# Nanobody substitutions against a Phyllobacteriaceae S24 family peptidase

An aspartate on a short helix marked this site, placing a negative charge beside a patch of hydrophobic side chains. The target was an S24 family peptidase from Phyllobacteriaceae, possibly a single domain of it, and the binder was a nanobody. All structures and binding outcomes here were predictions, with no experimental measurements behind them.

Target sequence: MKPDSRRDTSNQVAIPRYAIHASAGGGAVVLSEEVEDYFTVSPDWLGRYLPRGARAGIIEARGDSMEPTIADGDILILNFSIDSSAVNDGGVFVISVDGVLLVKRLQVTVDGHILIRSDNDLYEQEKVTREFADERITVHAKVVWSGGPIRRR

Starting nanobody: QVQLQESGGGSVQAGGSLRLSCVASGSTRSIRRMDWYRQAPGKQRELVAGINVIPPTHYGDFVKGRFTISRDNAKNTVYLQMDSLKPEDTAVYYCAAKKIRFGKPDEEYWGHGTQVTVSS

Predicted complex (target, then binder):
Amino acid sequence: MKPDSRRDTSNQVAIPRYAIHASAGGGAVVLSEEVEDYFTVSPDWLGRYLPRGARAGIIEARGDSMEPTIADGDILILNFSIDSSAVNDGGVFVISVDGVLLVKRLQVTVDGHILIRSDNDLYEQEKVTREFADERITVHAKVVWSGGPIRRR
Amino acid sequence: QVQLQESGGGSVQAGGSLRLSCVASGSTRSIRRMDWYRQAPGKQRELVAGINVIPPTHYGDFVKGRFTISRDNAKNTVYLQMDSLKPEDTAVYYCAAKKIRFGKPDEEYWGHGTQVTVSS
Repeated sequence: MKPDSRRDTSNQVAIPRYAIHASAGGGAVVLSEEVEDYFTVSPDWLGRYLPRGARAGIIEARGDSMEPTIADGDILILNFSIDSSAVNDGGVFVISVDGVLLVKRLQVTVDGHILIRSDNDLYEQEKVTREFADERITVHAKVVWSGGPIRRR
Repeated sequence: QVQLQESGGGSVQAGGSLRLSCVASGSTRSIRRMDWYRQAPGKQRELVAGINVIPPTHYGDFVKGRFTISRDNAKNTVYLQMDSLKPEDTAVYYCAAKKIRFGKPDEEYWGHGTQVTVSS
């Protein structure tokens, strides 16, 4: 498909894509602050998944713990402009637990505990107290979109 | 439960540099984001820079590459390197930290501020 000979690029949004690397000092995984490239999309398309003005970023998923929701190698569009209401509504988040970076489904249960789930049911779920979560879990971003090449399965 | 202490402010001539520090103590492991804000007399407080535990960093539009936010996790310290300072940068600079709470509203913590004065 050929683009129109006149394109208005002034109305596009560039989403930075970040690399993952281990931090110095013993096992924490820290995304690189370096931008590998940019994903350019229309604001209308992005607005289906993010409020206007939200800071977005892209990472690549590793592992199978969130299958079938997220496959290994999928790109994930992240919303970094979240607050407690997003977490309390539930969803899939990028978090750290004691310095280990994870993609997990979070749910605040009626009894005040936090359920940390892998969507792949071969993985164990964890239920932790609010006090543990408030002290030990850092929520970095909400996953608002995932996608990748068509897979044979 | 988070205490923030800014330092590094002072007076400098235009074109000069300053490095601000913000040391966090208390319940720091779940802080997702630390920011620098500034407030000049008669103006609204405005975001200067923010840093998450993981990328991205963020800067106010007026920074235009002159300031750099960074973090030393071993010291629980966030820095603001300010280069090419202008008289318009004169303000009180505040460190702020945000924690996302589970089942509760966000918590925000603020330092007391440090004065930066840039003379022409």

Numbering ran sequentially along each chain, without an antibody scheme. In the starting model, the binder's CDR3 met that aspartate, target Asp134, and its hydrophobic surroundings. CDR1 lay along target residues 134 to 140, while CDR2 reached target Tyr18, Leu31, Arg55 and Phe80. Every substitution was made in the binder, and each mutant was compared with the parent, the best design up to that point.

## Arginine 101 to lysine

The predicted effect of arginine 101 to lysine on binding was neutral, and the parent stayed. Like arginine, lysine at this CDR3 position packed against target Asp134 and formed a salt bridge with it, although a backbone hydrogen bond to target Ser84 disappeared. Either cation seemed to suit the aspartate.

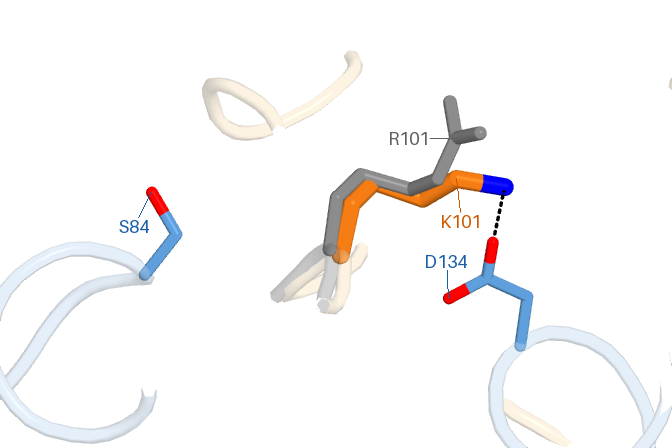
Arginine 101 to lysine beside target Ser84 and Asp134, with the old side chain gray, the new one orange and target residues blue. The close-ups each come from a single predicted structure, whose polar contacts are dashed; a bond that most other predictions lack is treated as absent in the text.

## Phenylalanine 102 to aspartate and glycine 103 to histidine

Relative to the parent, phenylalanine 102 to aspartate with glycine 103 to histidine greatly weakened the predicted association, leaving no reliable pose. In CDR3, Phe102 had nestled among target Val87, Val108, Ile114, Ala133, Ile137 and Val139, while Gly103 made a backbone hydrogen bond to target Asn88. Burying a carboxylate there would probably be costly, but the histidine could also have contributed.

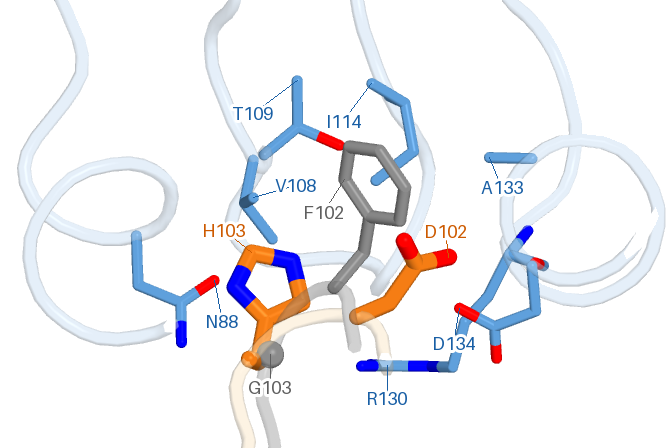
Phenylalanine 102 to aspartate and glycine 103 to histidine, laid onto the parent's pose near target Asn88, Val108, Ile114 and Asp134.

## Lysine 104 to arginine

According to the prediction, lysine 104 to arginine made the binder no better or worse at holding the target, and it was not kept. The CDR3 backbone hydrogen bond to target Ser84 survived. Arginine added a salt bridge to target Asp134 but also pressed against target Arg130, so attraction and repulsion may have cancelled.

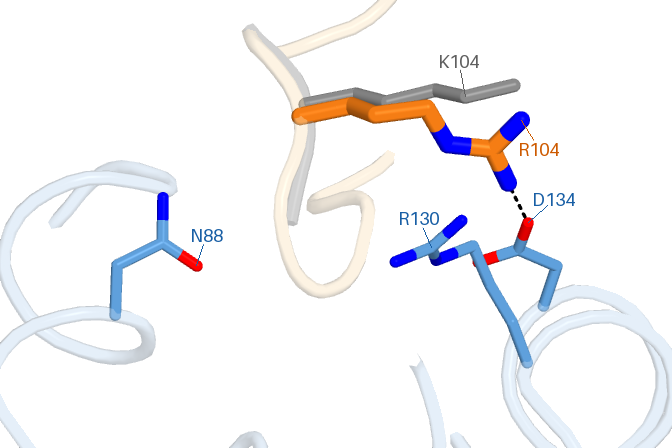
Lysine 104 to arginine, with target Asn88, Arg130 and Asp134.

## Isoleucine 54 to phenylalanine and phenylalanine 102 to glycine

The model suggested that isoleucine 54 to phenylalanine with phenylalanine 102 to glycine left affinity lower than before. Ile54 in CDR2 had rested against target Leu31, Phe80 and His140, and the mutant could not be placed with confidence. Crowding at 54 or an emptied hydrophobic pocket at 102 could each have been responsible.

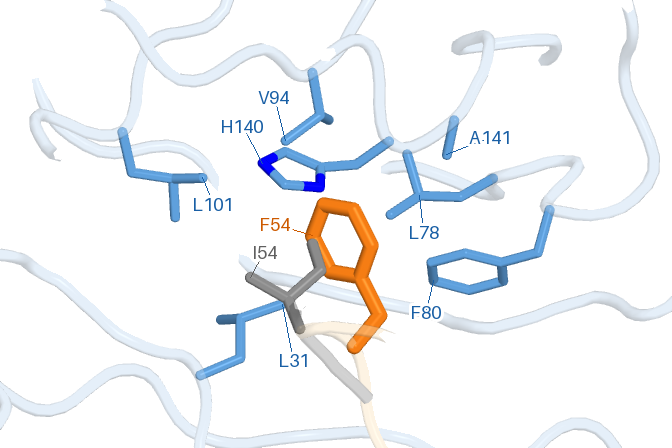
Isoleucine 54 to phenylalanine, laid onto the parent's pose near target Leu31, Phe80 and His140.

## Isoleucine 51 to valine

Isoleucine 51 to valine was computed to bind about as well as the parent, which remained in place. Neither residue at this CDR2 position made lasting contact with the target, so trimming one carbon presumably changed little.

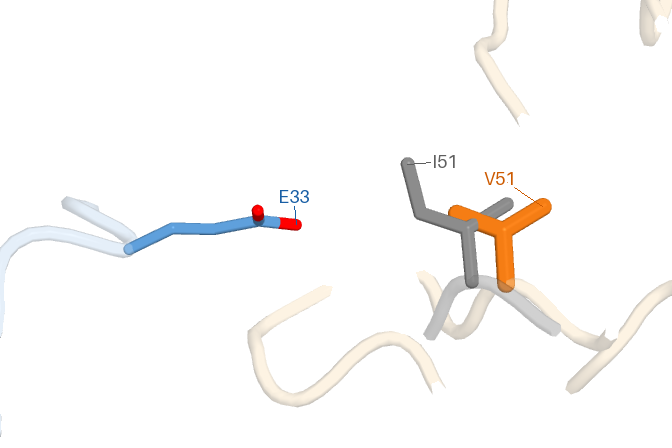
Isoleucine 51 to valine, with target Glu33.

## Arginine 29 to isoleucine and aspartate 106 to tyrosine

For arginine 29 to isoleucine with aspartate 106 to tyrosine, the predicted effect on binding was strongly unfavorable, and no dependable pose emerged. Arg29 in CDR1 had made a backbone hydrogen bond to target Thr138, and Asp106 in CDR3 had hydrogen bonded to both the side chain and backbone of target Ser84. Each sat near a like charge, target Arg136 and Asp83 respectively, but any relief of repulsion was apparently outweighed.

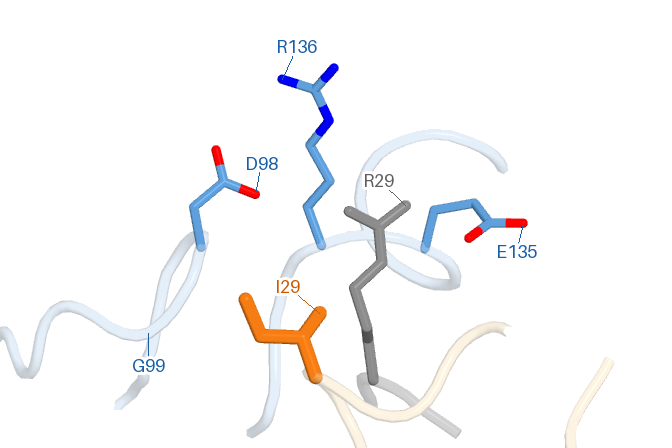
Arginine 29 to isoleucine, with target Asp98, Glu135 and Arg136.

## Lysine 99 to histidine and glycine 103 to glutamine

Compared with the parent, lysine 99 to histidine with glycine 103 to glutamine sharply weakened the modelled association and left the pose uncertain. In CDR3, Lys99 had only grazed target Asp134, whereas the Gly103 backbone had bonded to target Asn88. This turn may have needed glycine's small size or flexibility, though neither replacement of Gly103 was tested alone.

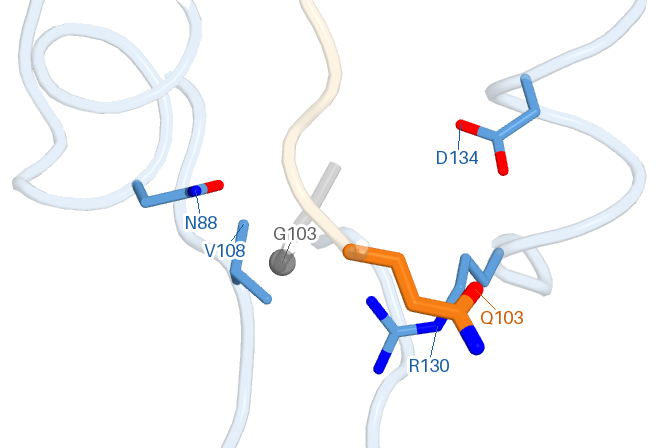
Glycine 103 to glutamine, laid onto the parent's pose near target Asn88, Val108, Arg130 and Asp134.

## Serine 30 to phenylalanine and histidine 58 to aspartate

By prediction, serine 30 to phenylalanine with histidine 58 to aspartate made the binder much worse at holding the target, with no trustworthy pose. Ser30 in CDR1 had hydrogen bonded to the backbone of target Asp134, which a phenyl ring cannot do. His58 in CDR2 had lain against target Arg55, and offering that arginine a negative charge did not rescue the pair.

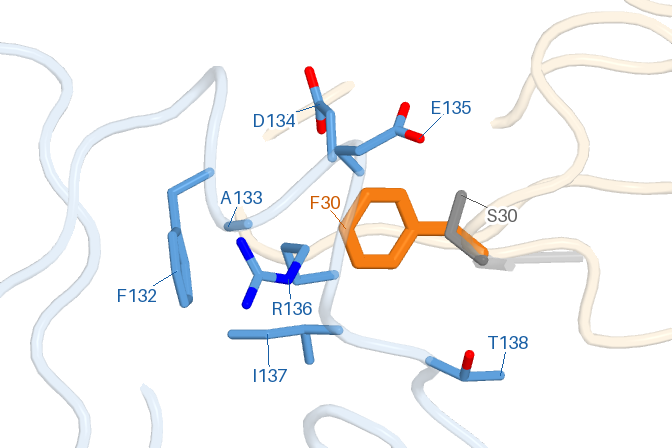
Serine 30 to phenylalanine, laid onto the parent's pose near target Asp134, Glu135 and Arg136.

## Proline 55 to phenylalanine and histidine 58 to asparagine

The model indicated that proline 55 to phenylalanine with histidine 58 to asparagine left affinity far higher than before, and this mutant became the parent. In CDR2, Pro55 had touched target Tyr18, Leu31, Ser32 and Glu33; phenylalanine kept Tyr18 and reached the more hydrophobic Ile20, Ile59 and Phe80. Asn58 still lay against target Arg55.

Elsewhere, binder Arg101 and Lys104 gained polar contacts with target Asp134, while binder Arg32 lost its hydrogen bonds to the target backbone. Better hydrophobic burial was a plausible contributor, but neither substitution could be credited alone.

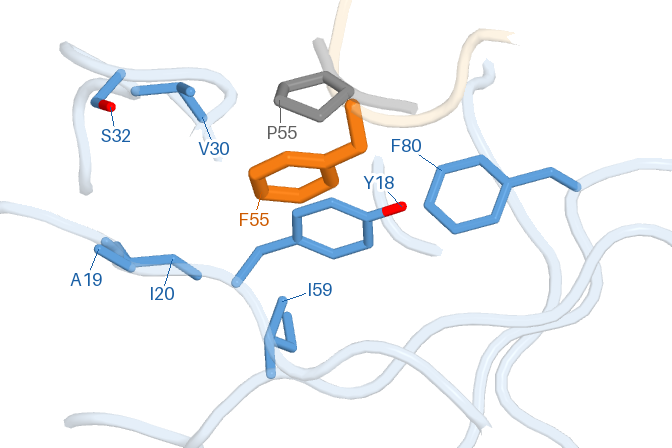
Proline 55 to phenylalanine, with target Tyr18, Ile20, Ile59 and Phe80.

## Arginine 33 to leucine and valine 53 to phenylalanine

Arginine 33 to leucine with valine 53 to phenylalanine fell far below the parent in predicted binding. Arg33 in CDR1 had packed against target Arg55 despite their like charges, and leucine scarcely reached it. Val53 in CDR2 had leaned on target His140, whereas phenylalanine found no steady partner. Binder Ile100 also lost target Val87, suggesting that the disturbance spread to CDR3.

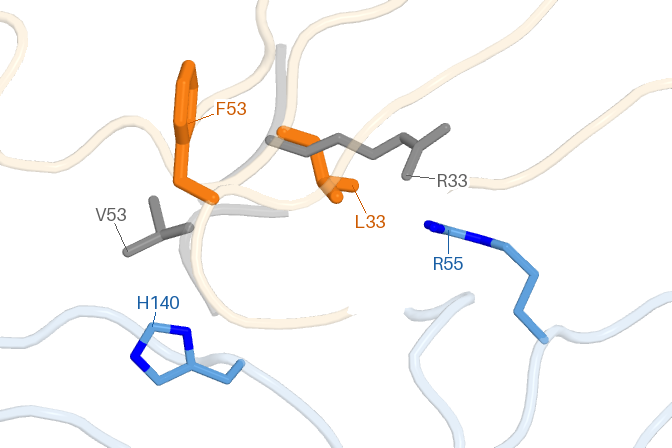
Valine 53 to phenylalanine and arginine 33 to leucine, with target Arg55 and His140.

## Phenylalanine 55 to tyrosine and asparagine 58 to tryptophan

The computed effect of phenylalanine 55 to tyrosine with asparagine 58 to tryptophan on binding was markedly unfavorable. Tyrosine kept target Tyr18, Ile59 and Phe80 but lost Ile20, and tryptophan still met target Arg55. Binder Phe102 slipped away from target Val108. The added bulk in CDR2 may have unsettled the wider fit.

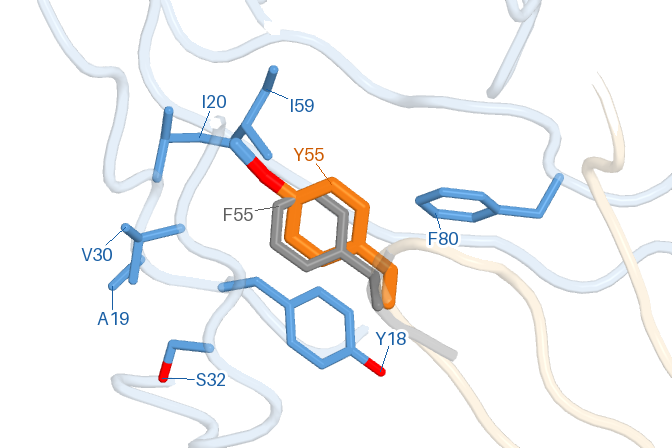
Phenylalanine 55 to tyrosine, with target Tyr18, Ile20, Ile59 and Phe80.

## Asparagine 52 to leucine

Against the parent, asparagine 52 to leucine greatly weakened the predicted association. Asn52 in CDR2 had only brushed target Arg55, Phe80 and His140. Leucine packed against that Phe80, while binder Arg29 lost a salt bridge to target Glu135. The contacts did not fully explain so large a drop; the polar amide may have helped shape the loop.

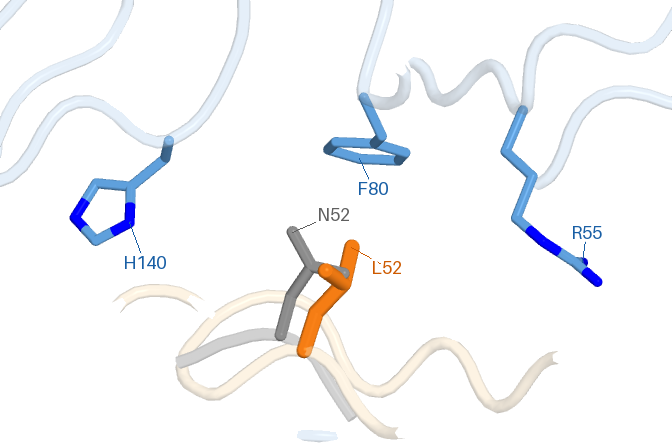
Asparagine 52 to leucine, with target Arg55, Phe80 and His140.

## Serine 30 to threonine

According to the prediction, serine 30 to threonine made the binder better at holding the target, and it was carried forward. Threonine preserved the hydrogen bond to the backbone of target Asp134 and added packing against target Glu135 and Arg136. The extra methyl group probably improved the fit enough to offset losing the salt bridge between binder Arg29 and target Glu135.

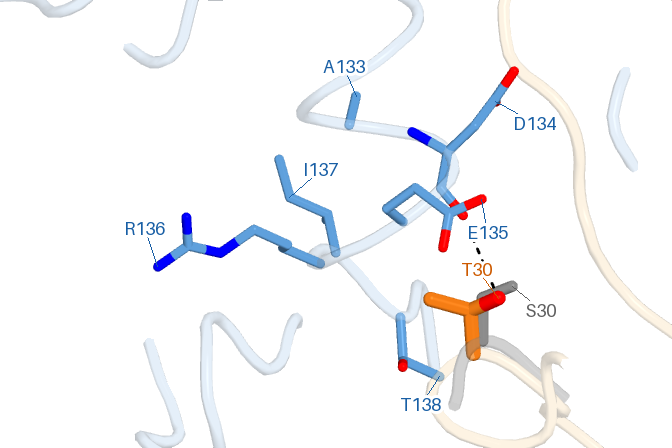
Serine 30 to threonine, with target Asp134, Glu135 and Arg136.

## Arginine 33 to alanine

The model suggested that arginine 33 to alanine left affinity far lower than before. Arg33 had sat near the like charge of target Arg55, while alanine made no stable contact, and binder Arg101 lost its hydrogen bond to the backbone of target Asp134. The local contacts did not account for the loss. Since leucine here had also appeared in a much poorer mutant, arginine may have supported the binder's loops.

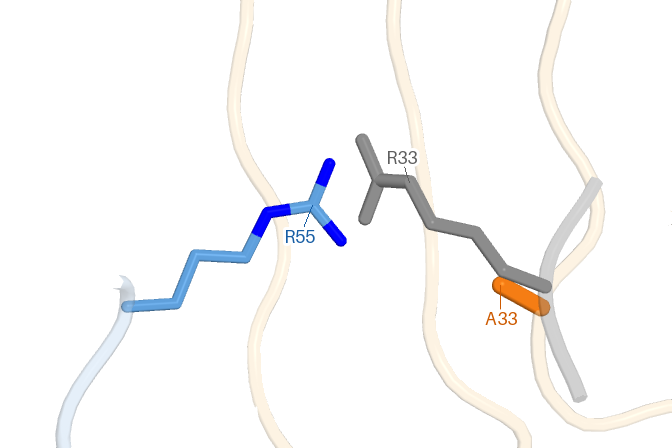
Arginine 33 to alanine, with target Arg55.

## Isoleucine 100 to phenylalanine and phenylalanine 102 to glycine

Isoleucine 100 to phenylalanine with phenylalanine 102 to glycine came out far below the parent in computed binding, and the pose shifted. Ile100 in CDR3 had covered target Ile82, Asp83, Ser84, Val87 and Val139. The new ring moved toward target Ala133 and Ile137, former neighbors of binder Phe102, while Gly102 made only a backbone hydrogen bond to target Asp134. The relocated ring apparently could not replace the original pair.

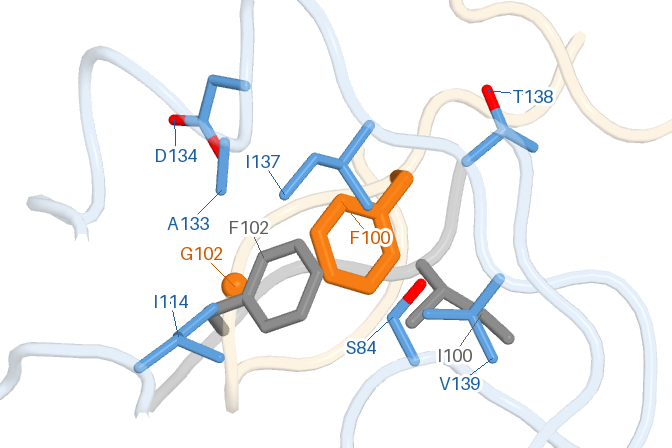
Isoleucine 100 to phenylalanine and phenylalanine 102 to glycine, with target Ser84, Ala133, Asp134, Ile137 and Val139.

## Phenylalanine 55 to glycine and lysine 98 to glutamine

The predicted effect of phenylalanine 55 to glycine with lysine 98 to glutamine on binding was favorable, and both were kept. Glycine gave up the ring's packing on target Tyr18, Ile59 and Phe80 and just skimmed target Leu31. In CDR3, Gln98 lightly touched target Ile82, where lysine had made no lasting contact.

Binder Ile54 gained a backbone-to-backbone hydrogen bond with target Leu31, and binder Arg32 regained bonds to the backbone of target Val139 and His140. Glycine may have let CDR2 settle differently, although its share could not be separated from glutamine's. A ring at 55 was evidently dispensable.

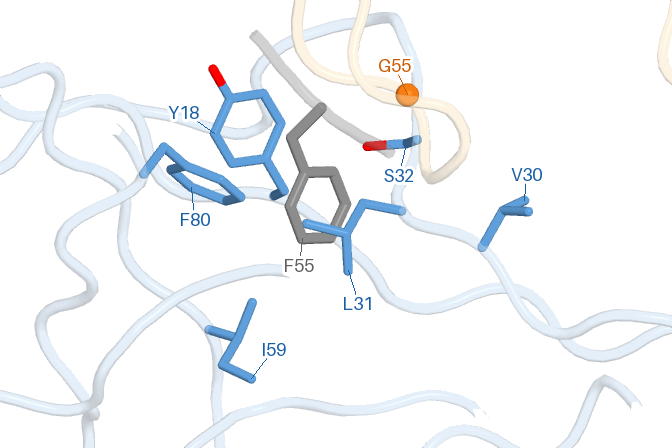
Phenylalanine 55 to glycine, with target Tyr18, Leu31, Ile59 and Phe80.

## The resulting design and the target's preferences

The best design overall carried Thr30, Gly55, Asn58 and Gln98. It was predicted to bind far better than the starting nanobody, with a confidently modelled interface.

Final nanobody: QVQLQESGGGSVQAGGSLRLSCVASGSTRTIRRMDWYRQAPGKQRELVAGINVIGPTNYGDFVKGRFTISRDNAKNTVYLQMDSLKPEDTAVYYCAAQKIRFGKPDEEYWGHGTQVTVSS

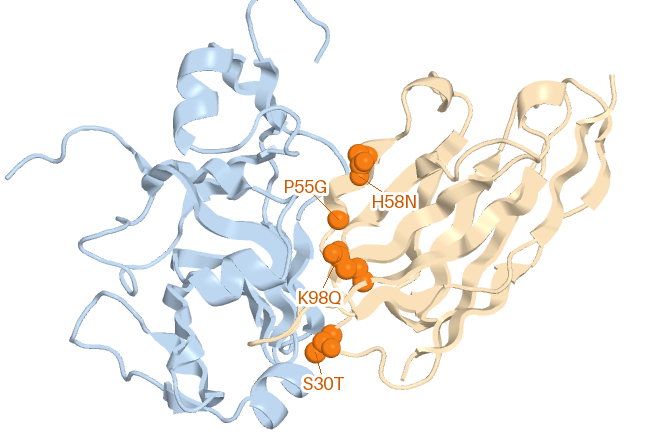
The whole final complex, with the target pale blue, the binder pale orange and side chains differing from the start as orange spheres.

The predictions favored an intact CDR3, with Phe102 in the hydrophobic pocket beside target Asp134, Ile100 next to it, Gly103 at target Asn88 and Asp106 bonding to target Ser84. Evidence for these came from contacts and paired substitutions only. Binder positions 101 and 104 accepted either lysine or arginine near the aspartate.

In CDR1, the predictions favored threonine at 30, combining a hydroxyl with modest packing, and arginine at 33 despite the nearby target Arg55. Binder Arg32 bonded to the target backbone but was never varied. In CDR2, they favored polar Asn52, which ended up hydrogen bonded to target Arg55, along with Ile54 against target Leu31, Asn58, and Gly55 when paired with Gln98 in CDR3.

The predictions argued against mutants that stripped the ring from binder position 102, enlarged Gly103, or put bulky aromatics at 30, 53, 54 or 58, though each such change had a partner. The clearest single warnings were against swapping binder Asn52 for a hydrophobic leucine and shortening binder Arg33 to relieve an apparent charge clash.